# Nanobody variants against UPF0102 protein SAMN05216586_10440

The target was UPF0102 protein SAMN05216586_10440 from Pseudomonadaceae: MPHPTSRQQLGNLAERMAEQIMCNAGLSCLARNYRCRQGELDLVMRDGDTVVFVEVRYRQQSHWGSAAESVNRAKQHRLIHTAQHYLLNTPRLANQPCRFDVIAAEGDPSNPKSYHWIREAFTC

The starting nanobody, numbered sequentially rather than by an antibody scheme, was: QLQLVESGGGLVQAGGSLRLSCTASGSADIMGWFRQGPGKEREFVAYISWDGRDIYYADSVKGRFTISRDNAKNTLYLQMNSLKSEDTAVYYCAAMGLDNILKLVWGKGTRVTVSS

Structure prediction before any mutation:
Amino acid sequence: MPHPTSRQQLGNLAERMAEQIMCNAGLSCLARNYRCRQGELDLVMRDGDTVVFVEVRYRQQSHWGSAAESVNRAKQHRLIHTAQHYLLNTPRLANQPCRFDVIAAEGDPSNPKSYHWIREAFTC
Amino acid sequence: QLQLVESGGGLVQAGGSLRLSCTASGSADIMGWFRQGPGKEREFVAYISWDGRDIYYADSVKGRFTISRDNAKNTLYLQMNSLKSEDTAVYYCAAMGLDNILKLVWGKGTRVTVSS
Repeated sequence: MPHPTSRQQLGNLAERMAEQIMCNAGLSCLARNYRCRQGELDLVMRDGDTVVFVEVRYRQQSHWGSAAESVNRAKQHRLIHTAQHYLLNTPRLANQPCRFDVIAAEGDPSNPKSYHWIREAFTC
Repeated sequence: QLQLVESGGGLVQAGGSLRLSCTASGSADIMGWFRQGPGKEREFVAYISWDGRDIYYADSVKGRFTISRDNAKNTLYLQMNSLKSEDTAVYYCAAMGLDNILKLVWGKGTRVTVSS
């Protein structure tokens, strides 16, 4: 008998699926759920020489539009400041190219087809 | 392009104090200090945000070192107290410039030697 899945458990699944999708595409994981006072990075990935900061968005039923909706400016600022914190604490990576990607998911988080990968979703 | 110049390094006895300065050629966002000891990789020491509200220290220096900045002078400081032989290193100023806030710019470093 299937058990109910909480919103937190669905979000955690979406993050694990996003990581797997990106690993299958040839990226490797550097960090998960990196936090500082200013915010959180869901995933930090490596794509060749490039450090990729990843925001994972999951919605079962969106009342705000599609899962592909862009990250608002307040969230962008928090992600940028958290990325700065990460790079300061990981100086070997600080001079590598960087980008911000979004993995947007809607519906069944266990289905890879629920996921949309938006490369370079915003710039600083 | 942003340029950083450190000063204040020297020879000091264990238990002593030094104050390092780093002058930037223009405004910078986050600024910080790193160090590289003999035979070691460069390591984080401390950083401070533009407005001074976010300050972080490596565990090895917490309680002994104080980072601060004077934005009117584009200058970053590191007050180093209770110095230990393990603090012997070349200390580097680092900053992220306003034109690329994810790219660190490095100074040339200032040498600190802590003698027993």

All structures and binding outcomes described here were computed, not measured.

## Around the target's Gln38 loop and neighboring helix

In round 1, the double replacement Asp29Leu/Tyr56Leu reduced predicted binding, and the starting design remained the running best. The binder's Asp29 had formed a hydrogen bond with target Gln84, while its Tyr56 had rested against target His85. The variant could not be placed reliably on the target. Leucine offers neither a hydrogen-bonding side chain nor an aromatic ring, so either loss could have been responsible.

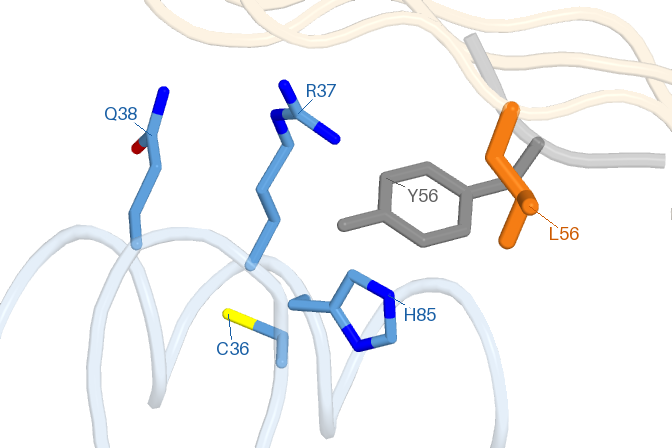
Tyr56Leu, with the old side chain in gray, the new one in orange, and target Cys36, Arg37, Gln38 and His85 in blue. In every panel, a dashed line is a polar contact in that particular model; the text goes by what most predictions agree on, which may be fewer bonds.

Round 2 tried Trp50Arg, which left predicted binding essentially unchanged and was not kept. Neither side chain made a consistent contact with the target, which probably explains why exchanging a bulky ring for a positive charge mattered so little.

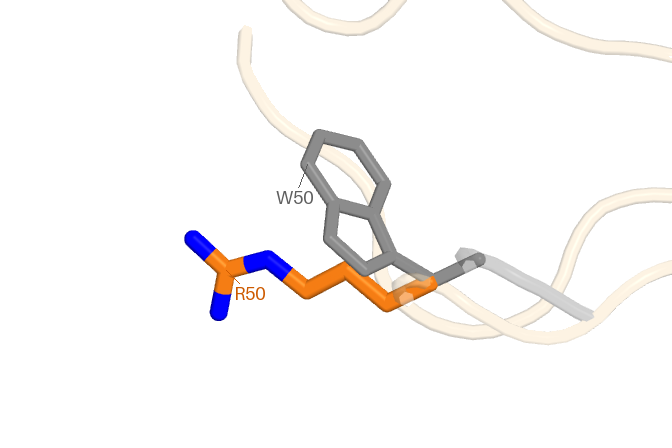
Trp50Arg, with no target residue near enough to be drawn.

Asp54Tyr, in round 3, greatly improved predicted binding and became the running best. The aspartate had made a salt bridge with target Arg37 and had both touched and hydrogen-bonded to Gln38 in the same loop. Tyrosine gave up those polar bonds and lay against Gln38 and the target helix at His81. A broad ring spanning loop and helix may have been worth more than the charge pair, since salt bridges at a protein surface must compete with water.

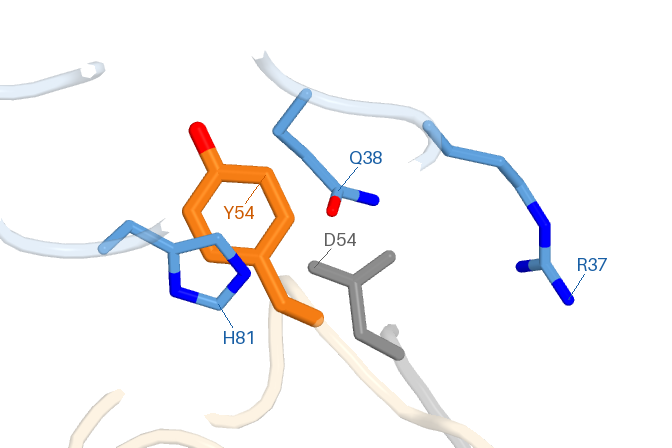
Asp54Tyr beside target Arg37, Gln38 and His81.

In round 4, Met96Asn was computed to be highly unfavorable and was dropped. The methionine had leaned on Gln84 and Leu87 of the target helix, whereas the asparagine variant had no dependable binding geometry. A short, polar amide was probably a poor partner for this partly hydrophobic surface.

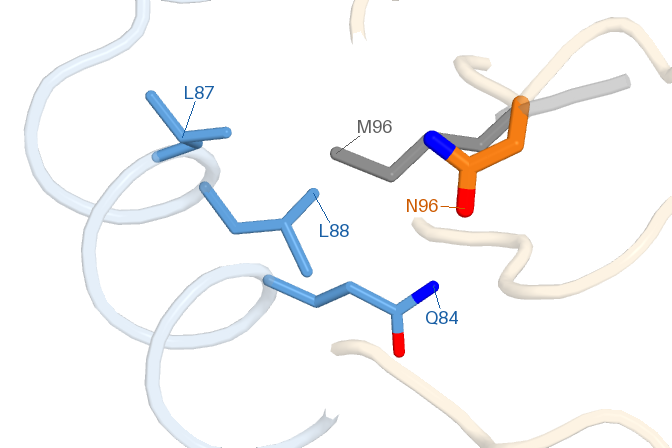
Met96Asn, overlaid on the earlier design's pose, with target Gln84, Leu87 and Leu88.

Round 5's Tyr54Leu came out far behind in the prediction, so tyrosine stayed. Its ring had covered target Gln38 and His81, and with leucine the placement of the binder became uncertain. Hydrophobicity alone was apparently not enough beside these polar residues, whose flat side-chain groups can stack against a ring.

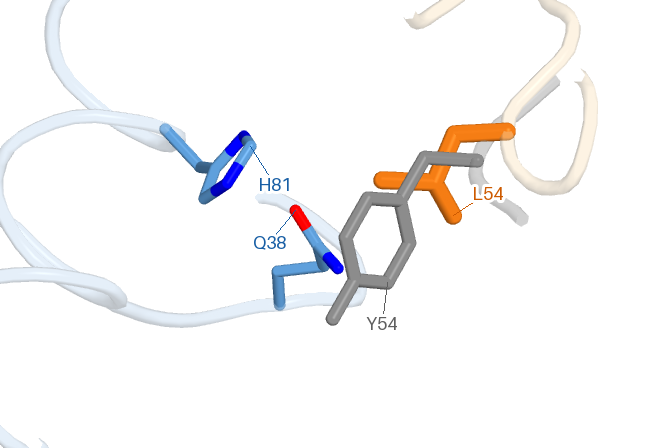
Tyr54Leu next to target Gln38 and His81.

## The hydrophobic surface near target Leu87 and Leu88

Leu102Val, in round 6, was predicted to be very harmful and was set aside. The binder's Leu102 had nestled among target Ala83, Leu87, Cys98, Phe100 and Cys124, a nonpolar patch where helix and strand residues meet. No convincing complex emerged with valine. It is a carbon shorter and branches nearer the backbone, so it may have failed to reach into the patch.

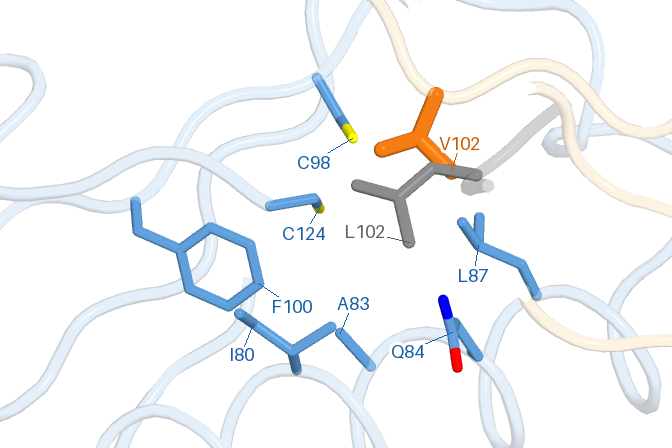
Leu102Val among target residues including Ala83, Leu87, Cys98, Phe100 and Cys124.

Round 7 introduced Leu104His, and predicted binding fell sharply. Leucine, which was retained, had sat against target Leu88 and Ala94, but the histidine variant could not be positioned with confidence. Those target side chains offer no hydrogen-bond partners, so burying a polar ring against them would probably be costly.

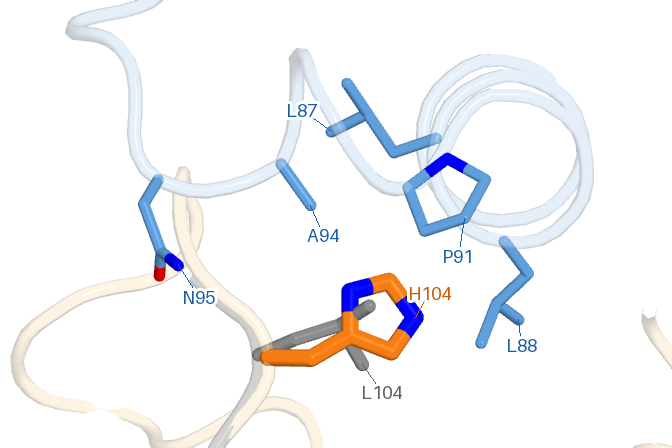
Leu104His, superimposed on the earlier design's pose, near target Leu87, Leu88, Pro91, Ala94 and Asn95.

## Target Gln84, His81 and their surroundings

In round 8, Ile30Met strongly reduced predicted binding and was not carried forward. Isoleucine had touched target Gln84 and Leu88, while methionine left the binding arrangement unresolved. Both are hydrophobic, which points to shape: a long, flexible chain may have fitted less well than a compact one branched near the backbone.

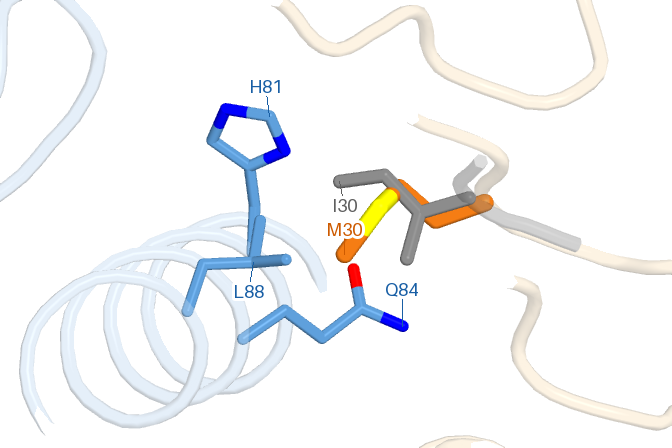
Ile30Met facing target His81, Gln84 and Leu88.

Tyr54Thr followed in round 9 and came out far behind the running best in the prediction. Threonine still touched target Gln38 and added a hydrogen bond to it, but no longer reached His81. Elsewhere, the binder's Tyr47 lost its hydrogen bond to target His85. A small polar side chain seemed unable to stand in for the ring's broad surface, and tyrosine was kept.

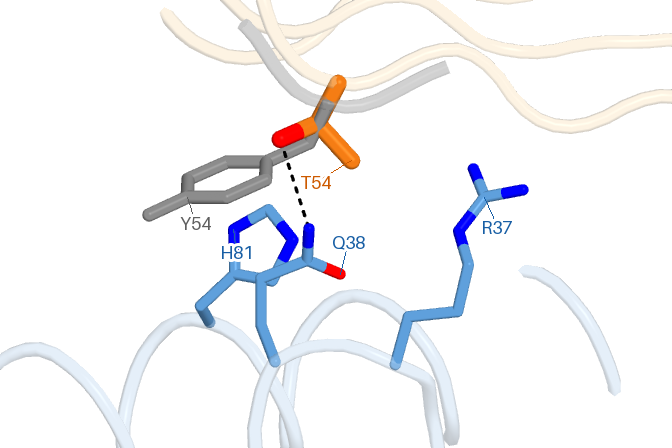
Tyr54Thr with target Arg37, Gln38 and His81.

Round 10 combined Ile30Thr/Trp50Arg, which improved predicted binding, and both replacements entered the running best. Thr30 traded isoleucine's contacts with target Gln84 and Leu88 for a hydrogen bond to Gln84. Binder position 50 still had no lasting contact, and the binder's Met96 lost touch with target Leu87. Threonine keeps isoleucine's branching while adding a hydroxyl suited to glutamine's amide. It was the likelier contributor, since Trp50Arg alone had been neutral in an earlier design, but Ile30Thr was never tested by itself.

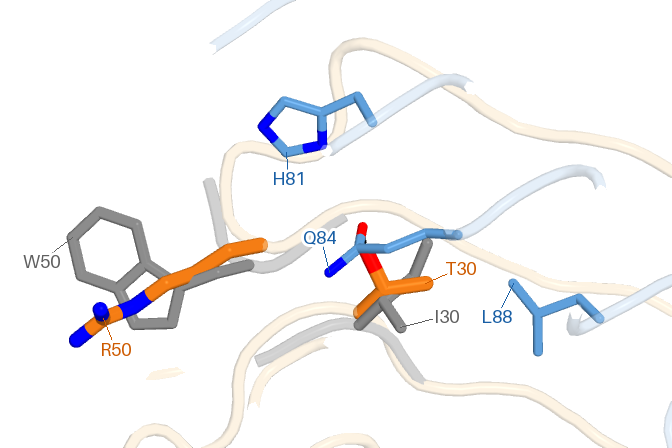
Ile30Thr/Trp50Arg, shown with target His81, Gln84 and Leu88.

In round 11, Tyr54Asp/Ile101Leu was computed to be strongly unfavorable, and neither change was kept. Asp54 touched target Gln38, as tyrosine had. Leu101 preserved the contact with target Ile80 and the backbone hydrogen bond to Gln84, but lost the contact with Cys124.

Other binder residues shifted too. Asp29 gained a hydrogen bond to target His81, Leu102 exchanged target Gln84 for Phe53, and Trp106 left target Pro91 and hydrogen-bonded to Asn95. Round 3 suggested that reverting to aspartate accounted for at least part of the decline, so the effect of Ile101Leu remained unknown.

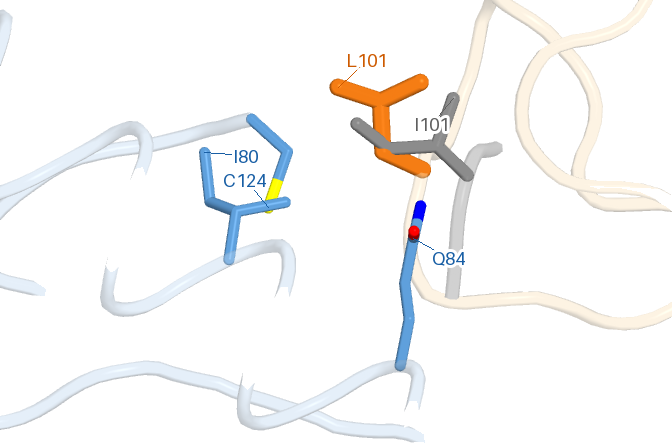
Ile101Leu beside target Ile80, Gln84 and Cys124.

Asp29His, in round 12, was expected to hurt binding substantially, and aspartate stayed. Both side chains hydrogen-bonded to target Gln84, and the binder's Met96 even regained its contact with target Leu87. The loss of negative charge or the added bulk may have mattered, but the contacts did not explain the result.

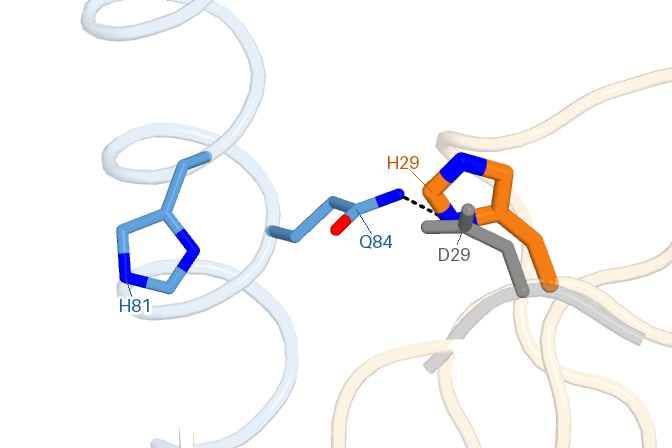
Asp29His near target His81 and Gln84.

## Along the helix from target Ile80 to Leu88, and its flanks

Round 13 tested Leu102Phe, which reduced predicted binding and was not adopted. Phenylalanine met the same target residues as leucine (Ala83, Gln84, Leu87, Cys98, Phe100 and Cys124) and also reached Ile80. The binder's Met96 picked up target Leu88, while its Tyr47 lost a hydrogen bond to target Gln38. Taken with the valine result, this suggested a patch sized for leucine, where a larger, rigid ring could touch more surface yet fit less comfortably.

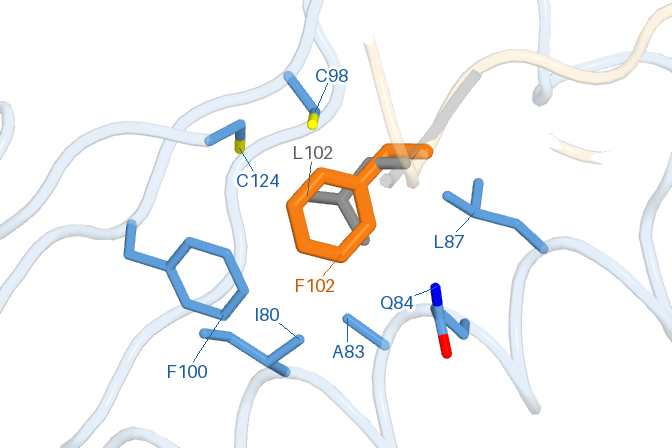
Leu102Phe surrounded by target Ile80, Ala83, Gln84, Leu87, Cys98, Phe100 and Cys124.

With Tyr56Glu in round 14, predicted binding dropped steeply, leaving the running best as it was. Tyrosine had lain against target Gln38 and His85 and hydrogen-bonded to Gln38. Glutamate touched and hydrogen-bonded to His85 but let go of the loop. The binder also lost the contact of Phe34 with target Pro91 and the bond from Tyr47 to His85. Tyrosine's ring and hydroxyl probably tied loop and helix together in a way that glutamate could not.

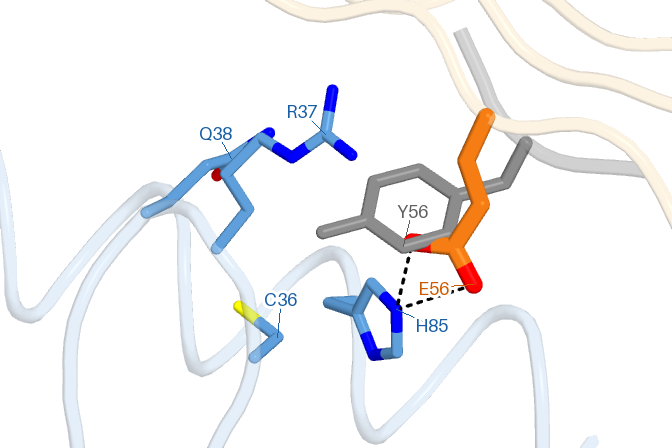
Tyr56Glu alongside target Cys36, Arg37, Gln38 and His85.

Tyr54Pro, the replacement in round 15, was predicted to be severely harmful and was discarded. Tyrosine had rested on target Gln38, and the proline variant had no well-defined position on the target. Proline removes the aromatic surface and also restricts the backbone, so it may have distorted this binder loop.

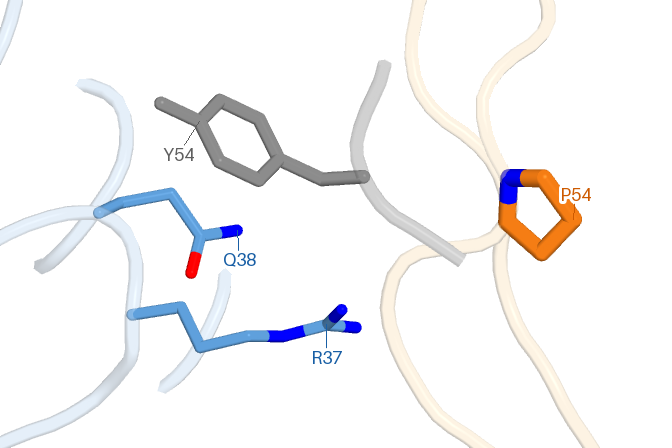
Tyr54Pro, laid over the earlier design's pose, with target Arg37 and Gln38.

In round 16, Leu104Asn greatly reduced predicted binding, so leucine remained. In place of leucine's contacts with target Leu88 and Ala94, there was no trustworthy model of the complex. Asparagine is close to leucine in size but polar, so this result and the histidine one both pointed to a need for hydrophobic character here.

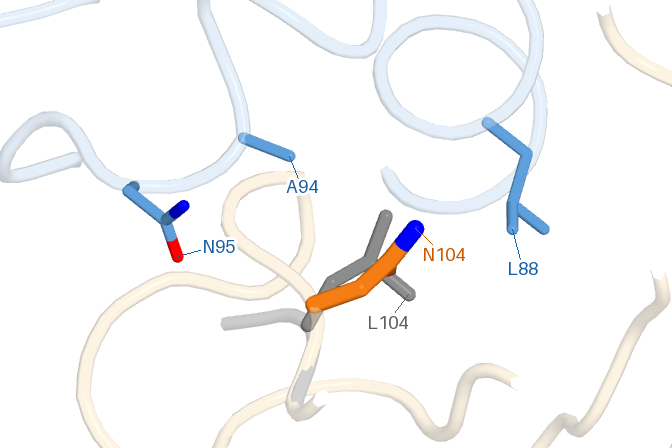
Leu104Asn, placed on the earlier design's pose, near target Leu88, Ala94 and Asn95.

Round 17 paired Tyr47Trp/Tyr56Val, which came out far behind in the prediction and was not kept. The binder's Tyr47 had hydrogen-bonded to target Gln38 and His85 while lying against His85 and Leu88. Its Tyr56 had also engaged Gln38 and His85. The variant could not be reliably located on the target. Removing both hydroxyls and changing both shapes probably disrupted this shared network, though the individual effects could not be separated.

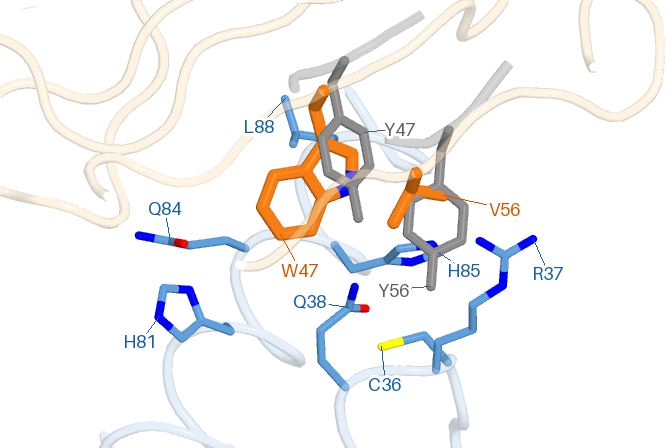
Tyr47Trp/Tyr56Val with target residues including Arg37, Gln38, His85 and Leu88.

Met96Tyr, in round 18, was computed to be favorable and became the running best. Methionine had been touching only target Gln84, whereas tyrosine covered both Gln84 and Leu88. Elsewhere, the binder gained hydrogen bonds from Asp29 to target His81 and from Trp106 to target Asn95, plus a salt bridge from Glu41 to target Arg92. Its Leu102 lost contact with target Gln84 and Leu87, and its Leu104 with target Ala94. Considering the asparagine result too, a large, mostly nonpolar side chain seemed to suit this face of the helix, although the wider rearrangement may have contributed.

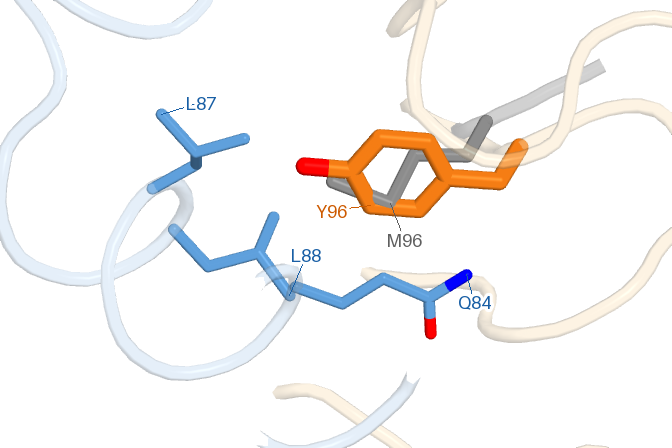
Met96Tyr against target Gln84, Leu87 and Leu88.

## The interface as a whole

The best design overall carried Ile30Thr/Trp50Arg/Asp54Tyr/Met96Tyr. It came out far ahead of the starting design in the prediction, and its interface was modelled with confidence.

Its sequence was: QLQLVESGGGLVQAGGSLRLSCTASGSADTMGWFRQGPGKEREFVAYISRDGRYIYYADSVKGRFTISRDNAKNTLYLQMNSLKSEDTAVYYCAAYGLDNILKLVWGKGTRVTVSS

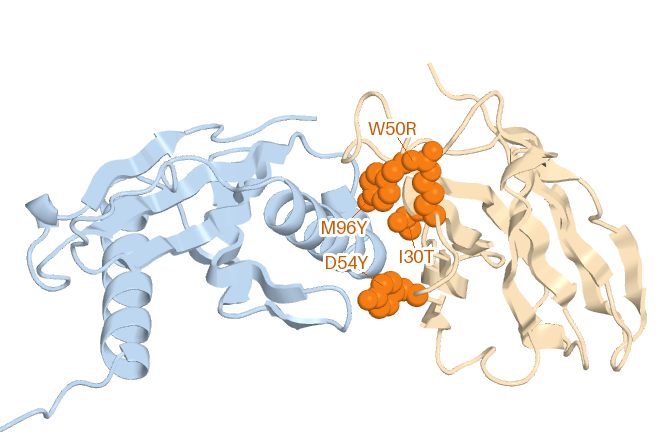
The whole final complex, with the target in pale blue, the binder in pale orange, and side chains that differ from the start as orange spheres.

Where the target's Arg37 and Gln38 loop meets the helix, the predictions favored tyrosines at binder positions 47, 54 and 56. The evidence was clearest at 54, where aspartate, leucine, threonine and proline all fell far behind. Glutamate was a poor substitute at 56, and position 47 was changed only as part of a pair.

Around target Gln84, they favored compact hydrogen-bonding side chains, with aspartate at binder position 29 and probably threonine at 30, together with a tyrosine at 96 extending to target Leu88. Histidine at 29, methionine at 30 and asparagine at 96 were all expected to hurt badly. Binder position 50 accepted either tryptophan or arginine.

On the target's nonpolar surface, the best design kept its Ile101 against target Ile80 and Cys124, its Leu102 against target Ala83, Cys98 and Phe100, and its Leu104 against target Leu88. Here the predictions favored aliphatic side chains of closely matched size, and argued against shrinking or enlarging position 102 or putting a polar residue at 104.